Q: The target is a DUF6968 domain-containing protein from Nocardia, possibly just one domain of it: MTSIDLNDYGEFGDPIATRELISGETGGPVVVDIGAPRPHPAGWVCPYRITGIGSEPITRGVPGVDSMQALQDAVLIVGDVLASTGHPVTFHGGEPGLRRLSDR
The starting binder is a nanobody, numbered sequentially along its chain: QVQLVETGGGLVQAGGSLRLSCATSGFTVIPLWMGWYRQAPGKERELVASIAYNGLTIYADSVKGRFTISRDNAKNTISLEMNSLKPDDTAVYYCNIDPPSSSDNDNWGQGTQVTVSS

Folding the sequences together gives this model.
Amino acid sequence: MTSIDLNDYGEFGDPIATRELISGETGGPVVVDIGAPRPHPAGWVCPYRITGIGSEPITRGVPGVDSMQALQDAVLIVGDVLASTGHPVTFHGGEPGLRRLSDR
Amino acid sequence: QVQLVETGGGLVQAGGSLRLSCATSGFTVIPLWMGWYRQAPGKERELVASIAYNGLTIYADSVKGRFTISRDNAKNTISLEMNSLKPDDTAVYYCNIDPPSSSDNDNWGQGTQVTVSS
Repeated sequence: MTSIDLNDYGEFGDPIATRELISGETGGPVVVDIGAPRPHPAGWVCPYRITGIGSEPITRGVPGVDSMQALQDAVLIVGDVLASTGHPVTFHGGEPGLRRLSDR
Repeated sequence: QVQLVETGGGLVQAGGSLRLSCATSGFTVIPLWMGWYRQAPGKERELVASIAYNGLTIYADSVKGRFTISRDNAKNTISLEMNSLKPDDTAVYYCNIDPPSSSDNDNWGQGTQVTVSS
């Protein structure tokens, strides 16, 4: 191990927030989990996890100067990530209802 | 496809300075981190410095206080200002990104050679 792992947040743990979506491709669940923010060498990191798109979860840690910034931005970045996949999803038959960082 | 083009390397005497630049394009979601890595002959590639989408920075201990990373969002470029260069800084320097939707970007650029003579 010769490099710092910028995406190292340890264990994901129990999510602090979850949105369950329906895949328009499979009819199966697409689940967005937000994990608890935690300390990181650059400040704080808030992990997110998206399951149900492809064979492996999409998971990353979003950095922030404090836990609130990391959390706020993680929720926005999952919106960007979902949009970028091109994978159709619905929430209760409608739009996923997730804002995006790119919209600001 | 993400494109990464490193420039600014060269030969410099110990104690000297260089400024590297990286032009980036082809990403659809803002990278969480954009950074500089280096690889000396016979060694593993290592992170030198990285800057997050929100401006947070991280530096390898070996370069703290000597190197400064910066980011120009209007031009989609990052730069590495290298001061007080040492022979141990000799390496090929690469830039890369850490995207939010995949593990790592495996598409490395050609890099730019930095050689620090004593």
Where do they meet?

A: Binder CDR2 covers the target's Val62 to Val65 stretch. CDR1 and CDR3 meet strand residue Arg60 and a helix bearing Ile77 and Val81, while framework Leu47 rests on target Ile4 and Leu6. All structures and binding outcomes here come from computation, not experiment. Each round is compared with the parent sequence, the best design so far.

Q: Binder Leu56 in CDR2 packs against target Pro63, Gly64 and Val65. Does p.Leu56Glu give better affinity?

A: No, far poorer predicted affinity. No reliable pose emerges. A charge probably suits this nonpolar patch badly.

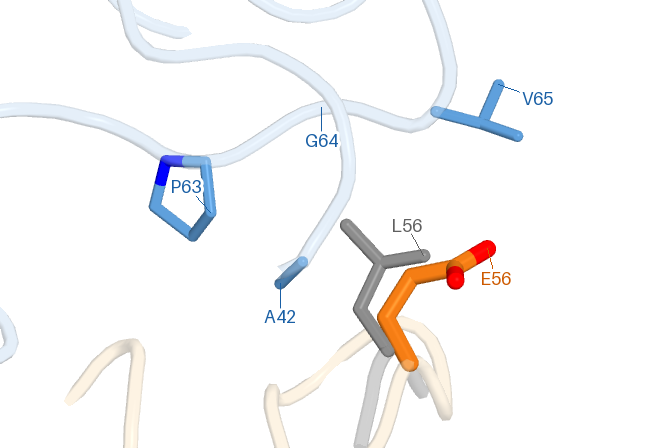
p.Leu56Glu overlaid on the parent's pose near Pro63, Gly64 and Val65, with the old side chain gray, the new one orange and target residues blue. Dashes in these pictures mark polar contacts in a single prediction; the text goes by what most predictions agree on, which may be fewer bonds.

Q: Binder Leu32 in CDR1 lies against target Arg60 and Ile77. Is binding lower or higher after p.Leu32Tyr?

A: Much lower, as modelled, with no dependable placement. The ring may be too large for the space between strand and helix.

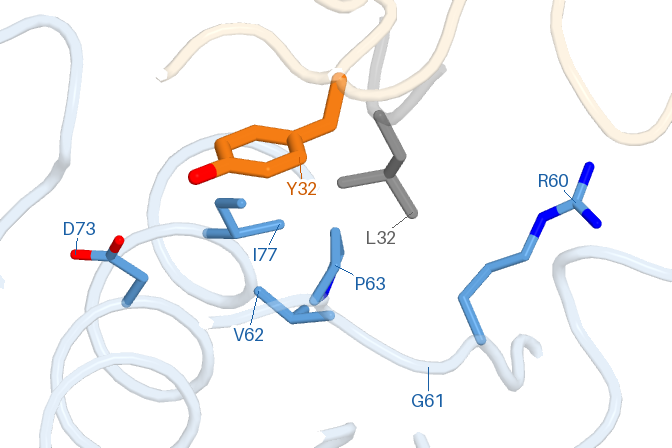
p.Leu32Tyr overlaid on the parent's pose near target Arg60, Pro63 and Ile77.

Q: Back at binder Leu56, on target Pro63 to Val65, how does p.Leu56Ala stack up against the parent sequence?

A: Far behind in predicted binding, again without a trustworthy pose. Alanine adds no charge, so leucine's nonpolar bulk itself seems necessary.

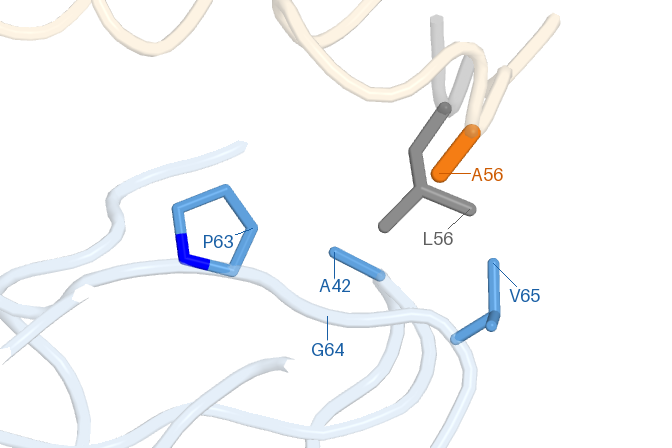
p.Leu56Ala beside target Pro63, Gly64 and Val65.

Q: Binder Ser102 in CDR3 only grazes target Arg60. Tell me if p.Ser102Pro compromises binding.

A: No, predicted binding is intact. Proline packs against Arg60, and binder Asp98 gains a hydrogen bond to target Asn7, but without clear benefit, so serine stays.

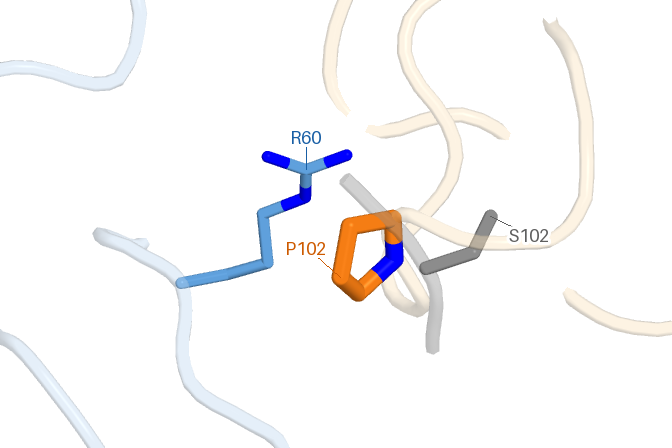
p.Ser102Pro beside target Arg60.

Q: Binder Ser50 in CDR2 brushes target Leu6. Is p.Ser50Leu an improvement?

A: No, a large predicted regression, with no credible pose. There is probably too little room for leucine.

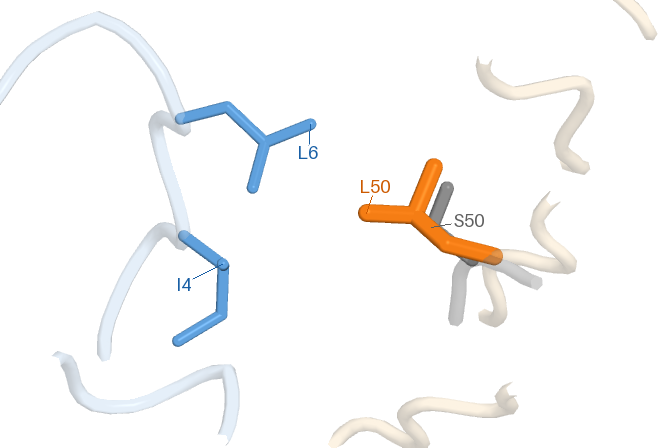
p.Ser50Leu beside target Ile4 and Leu6.

Q: Binder Asp98 in CDR3 forms a salt bridge with target Arg60. If p.Asp98Ser were the only difference, would binding stay the same?

A: No, it is predicted to increase greatly, and this becomes the parent sequence. Ser98 gives up the bridge and hydrogen-bonds to target Asn7. Binder Ile58 gains packing on target Leu6, and binder Ser102 bonds to the backbone of target Thr59. Burying a carboxylate may cost more than the bridge repays, while a small neutral residue may let the loop settle.

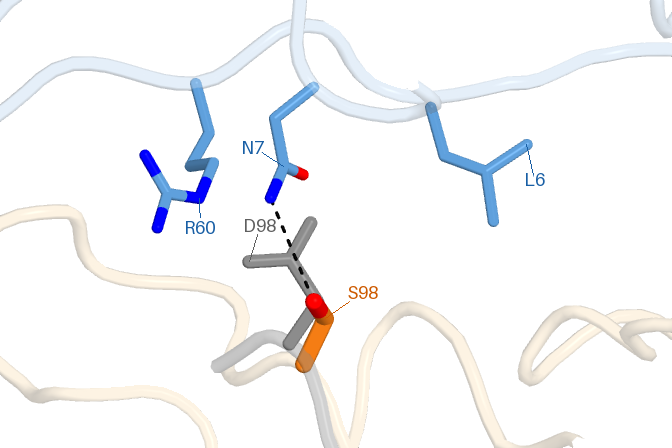
p.Asp98Ser among target Leu6, Asn7 and Arg60.

Q: Binder Pro99 hydrogen-bonds to target Arg60 through its backbone. Does p.Pro99Leu give better affinity?

A: Yes, better predicted affinity, and it joins Ser98 in the parent sequence. The backbone bond persists. Binder Pro100 now packs on target Ile77, Ser102 trades target Thr59 for a backbone bond to Arg60, and binder Ser103 bonds to the backbone of target Pro57. Leucine's side chain makes no target contact, so it probably acts by reshaping CDR3.

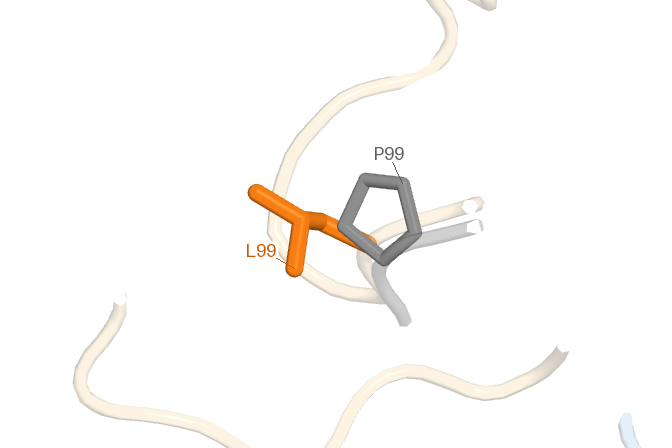
p.Pro99Leu, with no target residue near enough to draw.

Q: Returning to binder Ser50, at the edge of target Leu6, is binding lower or higher after p.Ser50Val?

A: Lower, by prediction. Valine packs on Leu6, but binder Ile58 loses target Ile4 and Leu6, and binder Asn105 loses its bond to target Asn7. Even modest bulk here seems to displace useful neighbours.

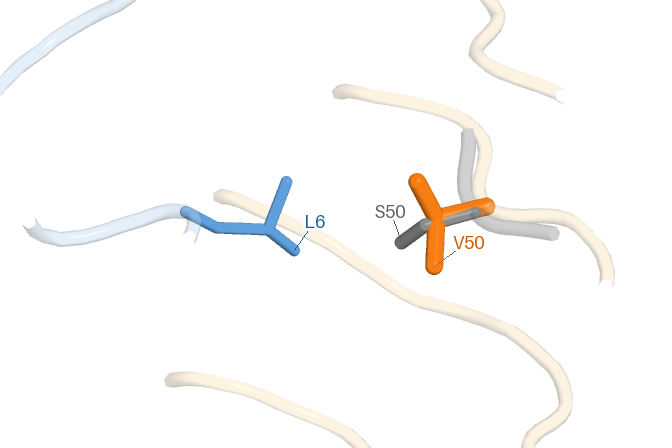
p.Ser50Val beside target Leu6.

Q: Binder Asp104 in CDR3 makes a backbone hydrogen bond to target Arg60. How does p.Asp104Asn stack up?

A: Roughly level in computed binding, so the parent sequence stands. The bond survives, and the charge appears dispensable.

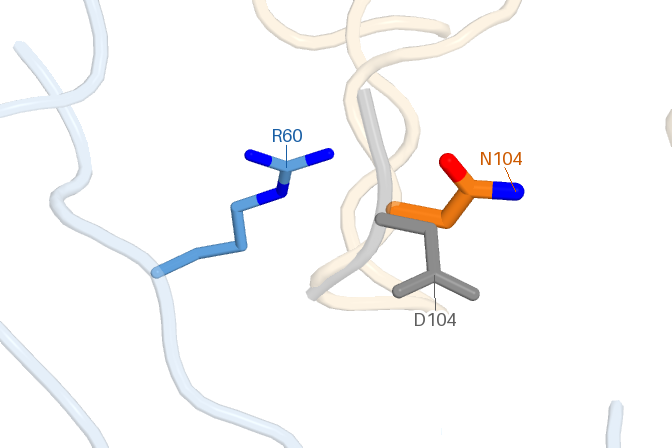
p.Asp104Asn beside target Arg60.

Q: Binder Ile58 in CDR2 sits against target Ile4, Leu6 and Pro41. Tell me if p.Ile58Val compromises binding.

A: No, modelled binding holds about steady, and isoleucine stays. Valine keeps all three partners and adds target Ala42. Binder Trp33 reaches target His40 and binder Leu56 reaches Ala42, while the Asn105 bond to target Asn7 goes. Either branched nonpolar residue seems adequate.

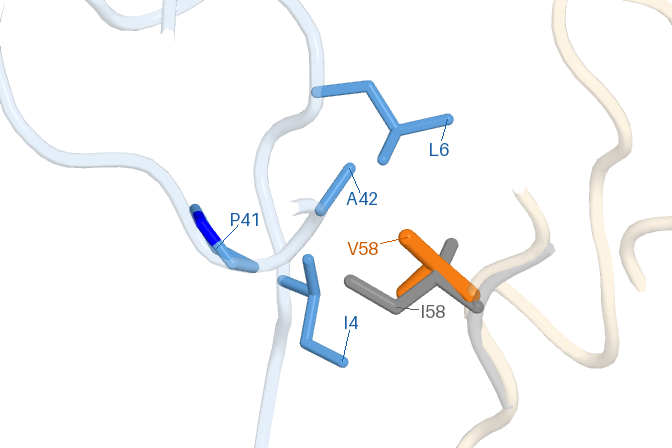
p.Ile58Val among target Ile4, Leu6, Pro41 and Ala42.

Q: Binder Leu32 still rests on target Arg60 and Ile77. Is p.Leu32Val an improvement?

A: No, predicted binding is neither better nor worse, so leucine remains. Valine keeps Arg60 and exchanges Ile77 for target Pro63. The space apparently accepts a smaller aliphatic residue far more readily than tyrosine.

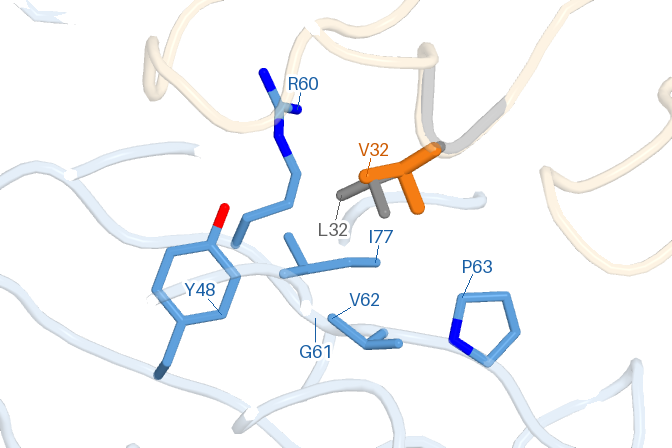
p.Leu32Val near target Arg60, Pro63 and Ile77.

Q: Binder Ala52 in CDR2 makes only glancing contact with target Pro63. With p.Ala52Ile alone, would binding stay the same?

A: No, it is expected to fall sharply. Isoleucine packs on Pro63, but binder Trp33 loses that contact, binder Asn54 loses its bond to Pro63's backbone, and binder Leu47 leaves target Leu6. New contacts, binder Trp33 with target Ile4 and binder Ser98 with target Arg60, do not compensate. The extra bulk probably wedges the surfaces apart.

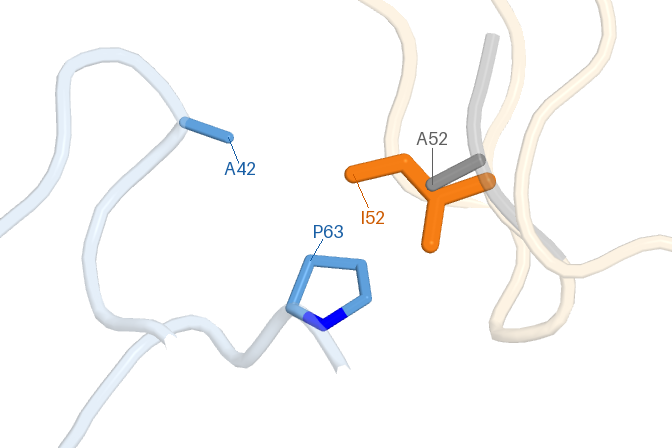
p.Ala52Ile beside target Ala42 and Pro63.

Q: Binder Pro100 in CDR3 packs against target Ile77 and Val81, and its backbone bonds to target Tyr48. Does p.Pro100Tyr give better affinity?

A: No, much poorer predicted affinity. Tyrosine keeps those contacts and adds target Asp80. However, binder Leu32 shifts from Ile77 to target Pro63, and binder Ser102 and Ser103 lose their bonds to target Arg60 and Pro57. Proline's compact, rigid ring probably holds the loop in register.

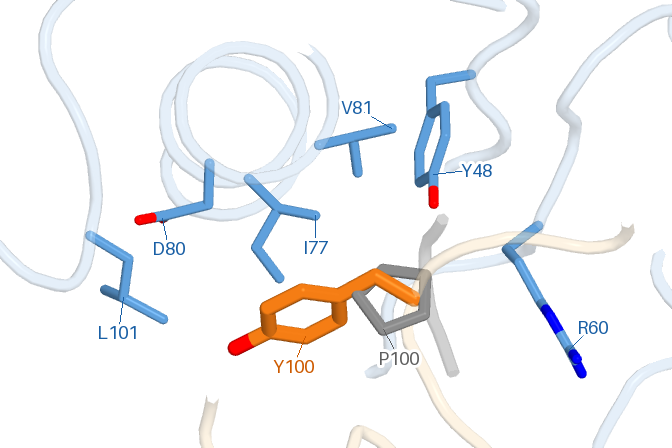
p.Pro100Tyr near target Tyr48, Ile77, Asp80 and Val81.

Q: Binder Asn105 in CDR3 hydrogen-bonds to target Asn7 and Arg60. Is binding lower or higher after p.Asn105Glu?

A: Neither; the prediction is essentially the same, and asparagine stays. Glutamate has just a backbone bond to Arg60, with no salt bridge, suggesting that asparagine's side-chain bonds contribute little.

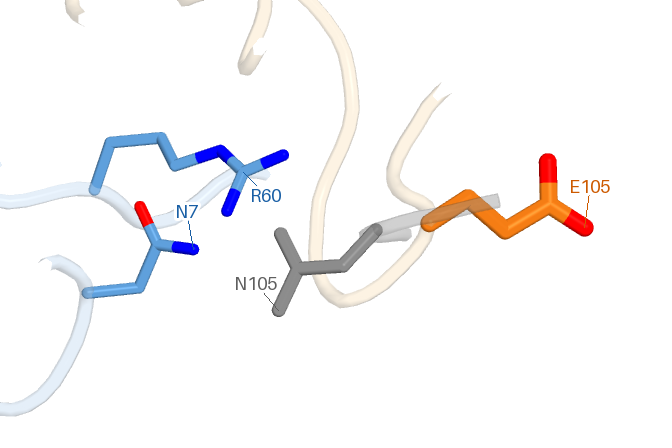
p.Asn105Glu beside target Asn7 and Arg60.

Q: Binder Asp104 meets target Arg60 through its backbone. How does p.Asp104Gln stack up?

A: About level in modelled binding, so it is not adopted. The backbone bond remains, although binder Asn105 loses its bonds to target Asn7 and Arg60. Again, the side chain at 104 seems to matter little.

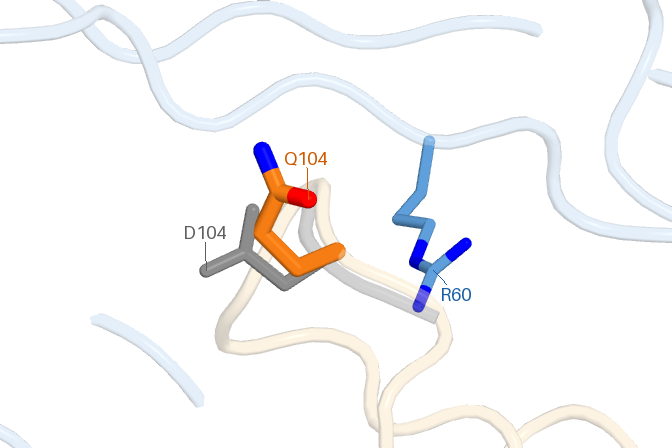
p.Asp104Gln beside target Arg60.

Q: Binder Leu99 also contacts target Arg60 only through its backbone. Tell me if p.Leu99Gly compromises binding.

A: Yes, predicted binding is compromised. That bond survives, but binder Leu32 and Pro100 both lose target Ile77, and binder Ser102 reverts from Arg60 to target Thr59. Flexible glycine, like the original proline, probably fails to support the loop shape that leucine favors.

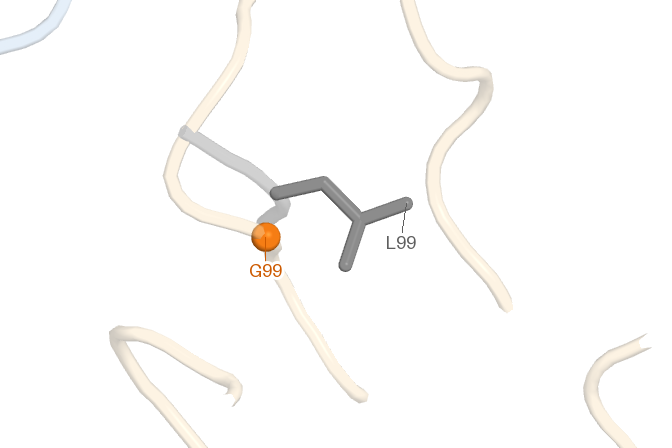
p.Leu99Gly, with no target residue within drawing range.

Q: Binder Pro100 touches target Tyr48, Ile77 and Val81. Is p.Pro100Leu an improvement?

A: No, a large computed regression. Leucine retains those partners, and binder Ser101 and Ser102 gain bonds to target Arg60 and Thr59, respectively. Yet binder Leu32 again moves from Ile77 to target Pro63, binder Tyr53 loses its bond to Pro63's backbone, and binder Asn54 loses target Gln69. As with tyrosine, replacing proline seems to unsettle the wider interface.

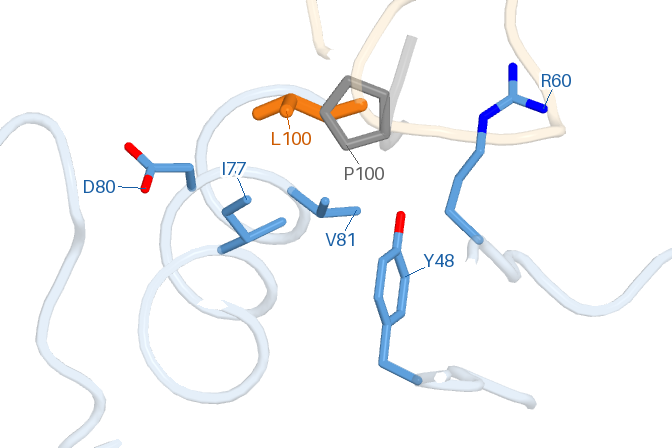
p.Pro100Leu near target Tyr48, Ile77 and Val81.

Q: Which design comes out best?

A: The one carrying p.Asp98Ser+p.Pro99Leu, with a confidently modelled interface and far better predicted binding than the start: QVQLVETGGGLVQAGGSLRLSCATSGFTVIPLWMGWYRQAPGKERELVASIAYNGLTIYADSVKGRFTISRDNAKNTISLEMNSLKPDDTAVYYCNISLPSSSDNDNWGQGTQVTVSS

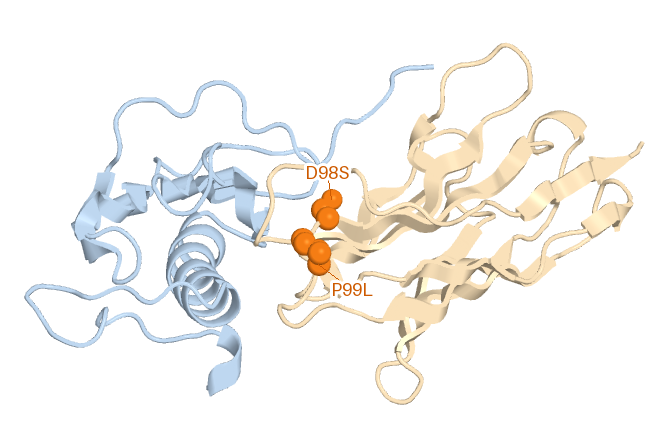
The final complex, target pale blue and binder pale orange, with the Ser98 and Leu99 side chains as orange spheres.

Q: What does this target want from a binder?

A: The predictions favor leucine at binder position 56, covering target Pro63 to Val65, and a medium aliphatic residue at 32 and 58. Binder Trp33, Leu47, Tyr53 and Asn54 also carry the modelled interface, with Tyr53 bonding to target Asp73, though none is tested by an edit.

In CDR3, they favor small, neutral serine at 98, leucine at 99 and proline at 100, with backbone hydrogen bonds holding target Arg60. Positions 102, 104 and 105 tolerate the replacements tried.

They argue against added bulk at 50 and 52, tyrosine at 32, glutamate or alanine at 56, glycine at 99 and larger residues at 100. They also disfavor keeping Asp98 merely for its salt bridge.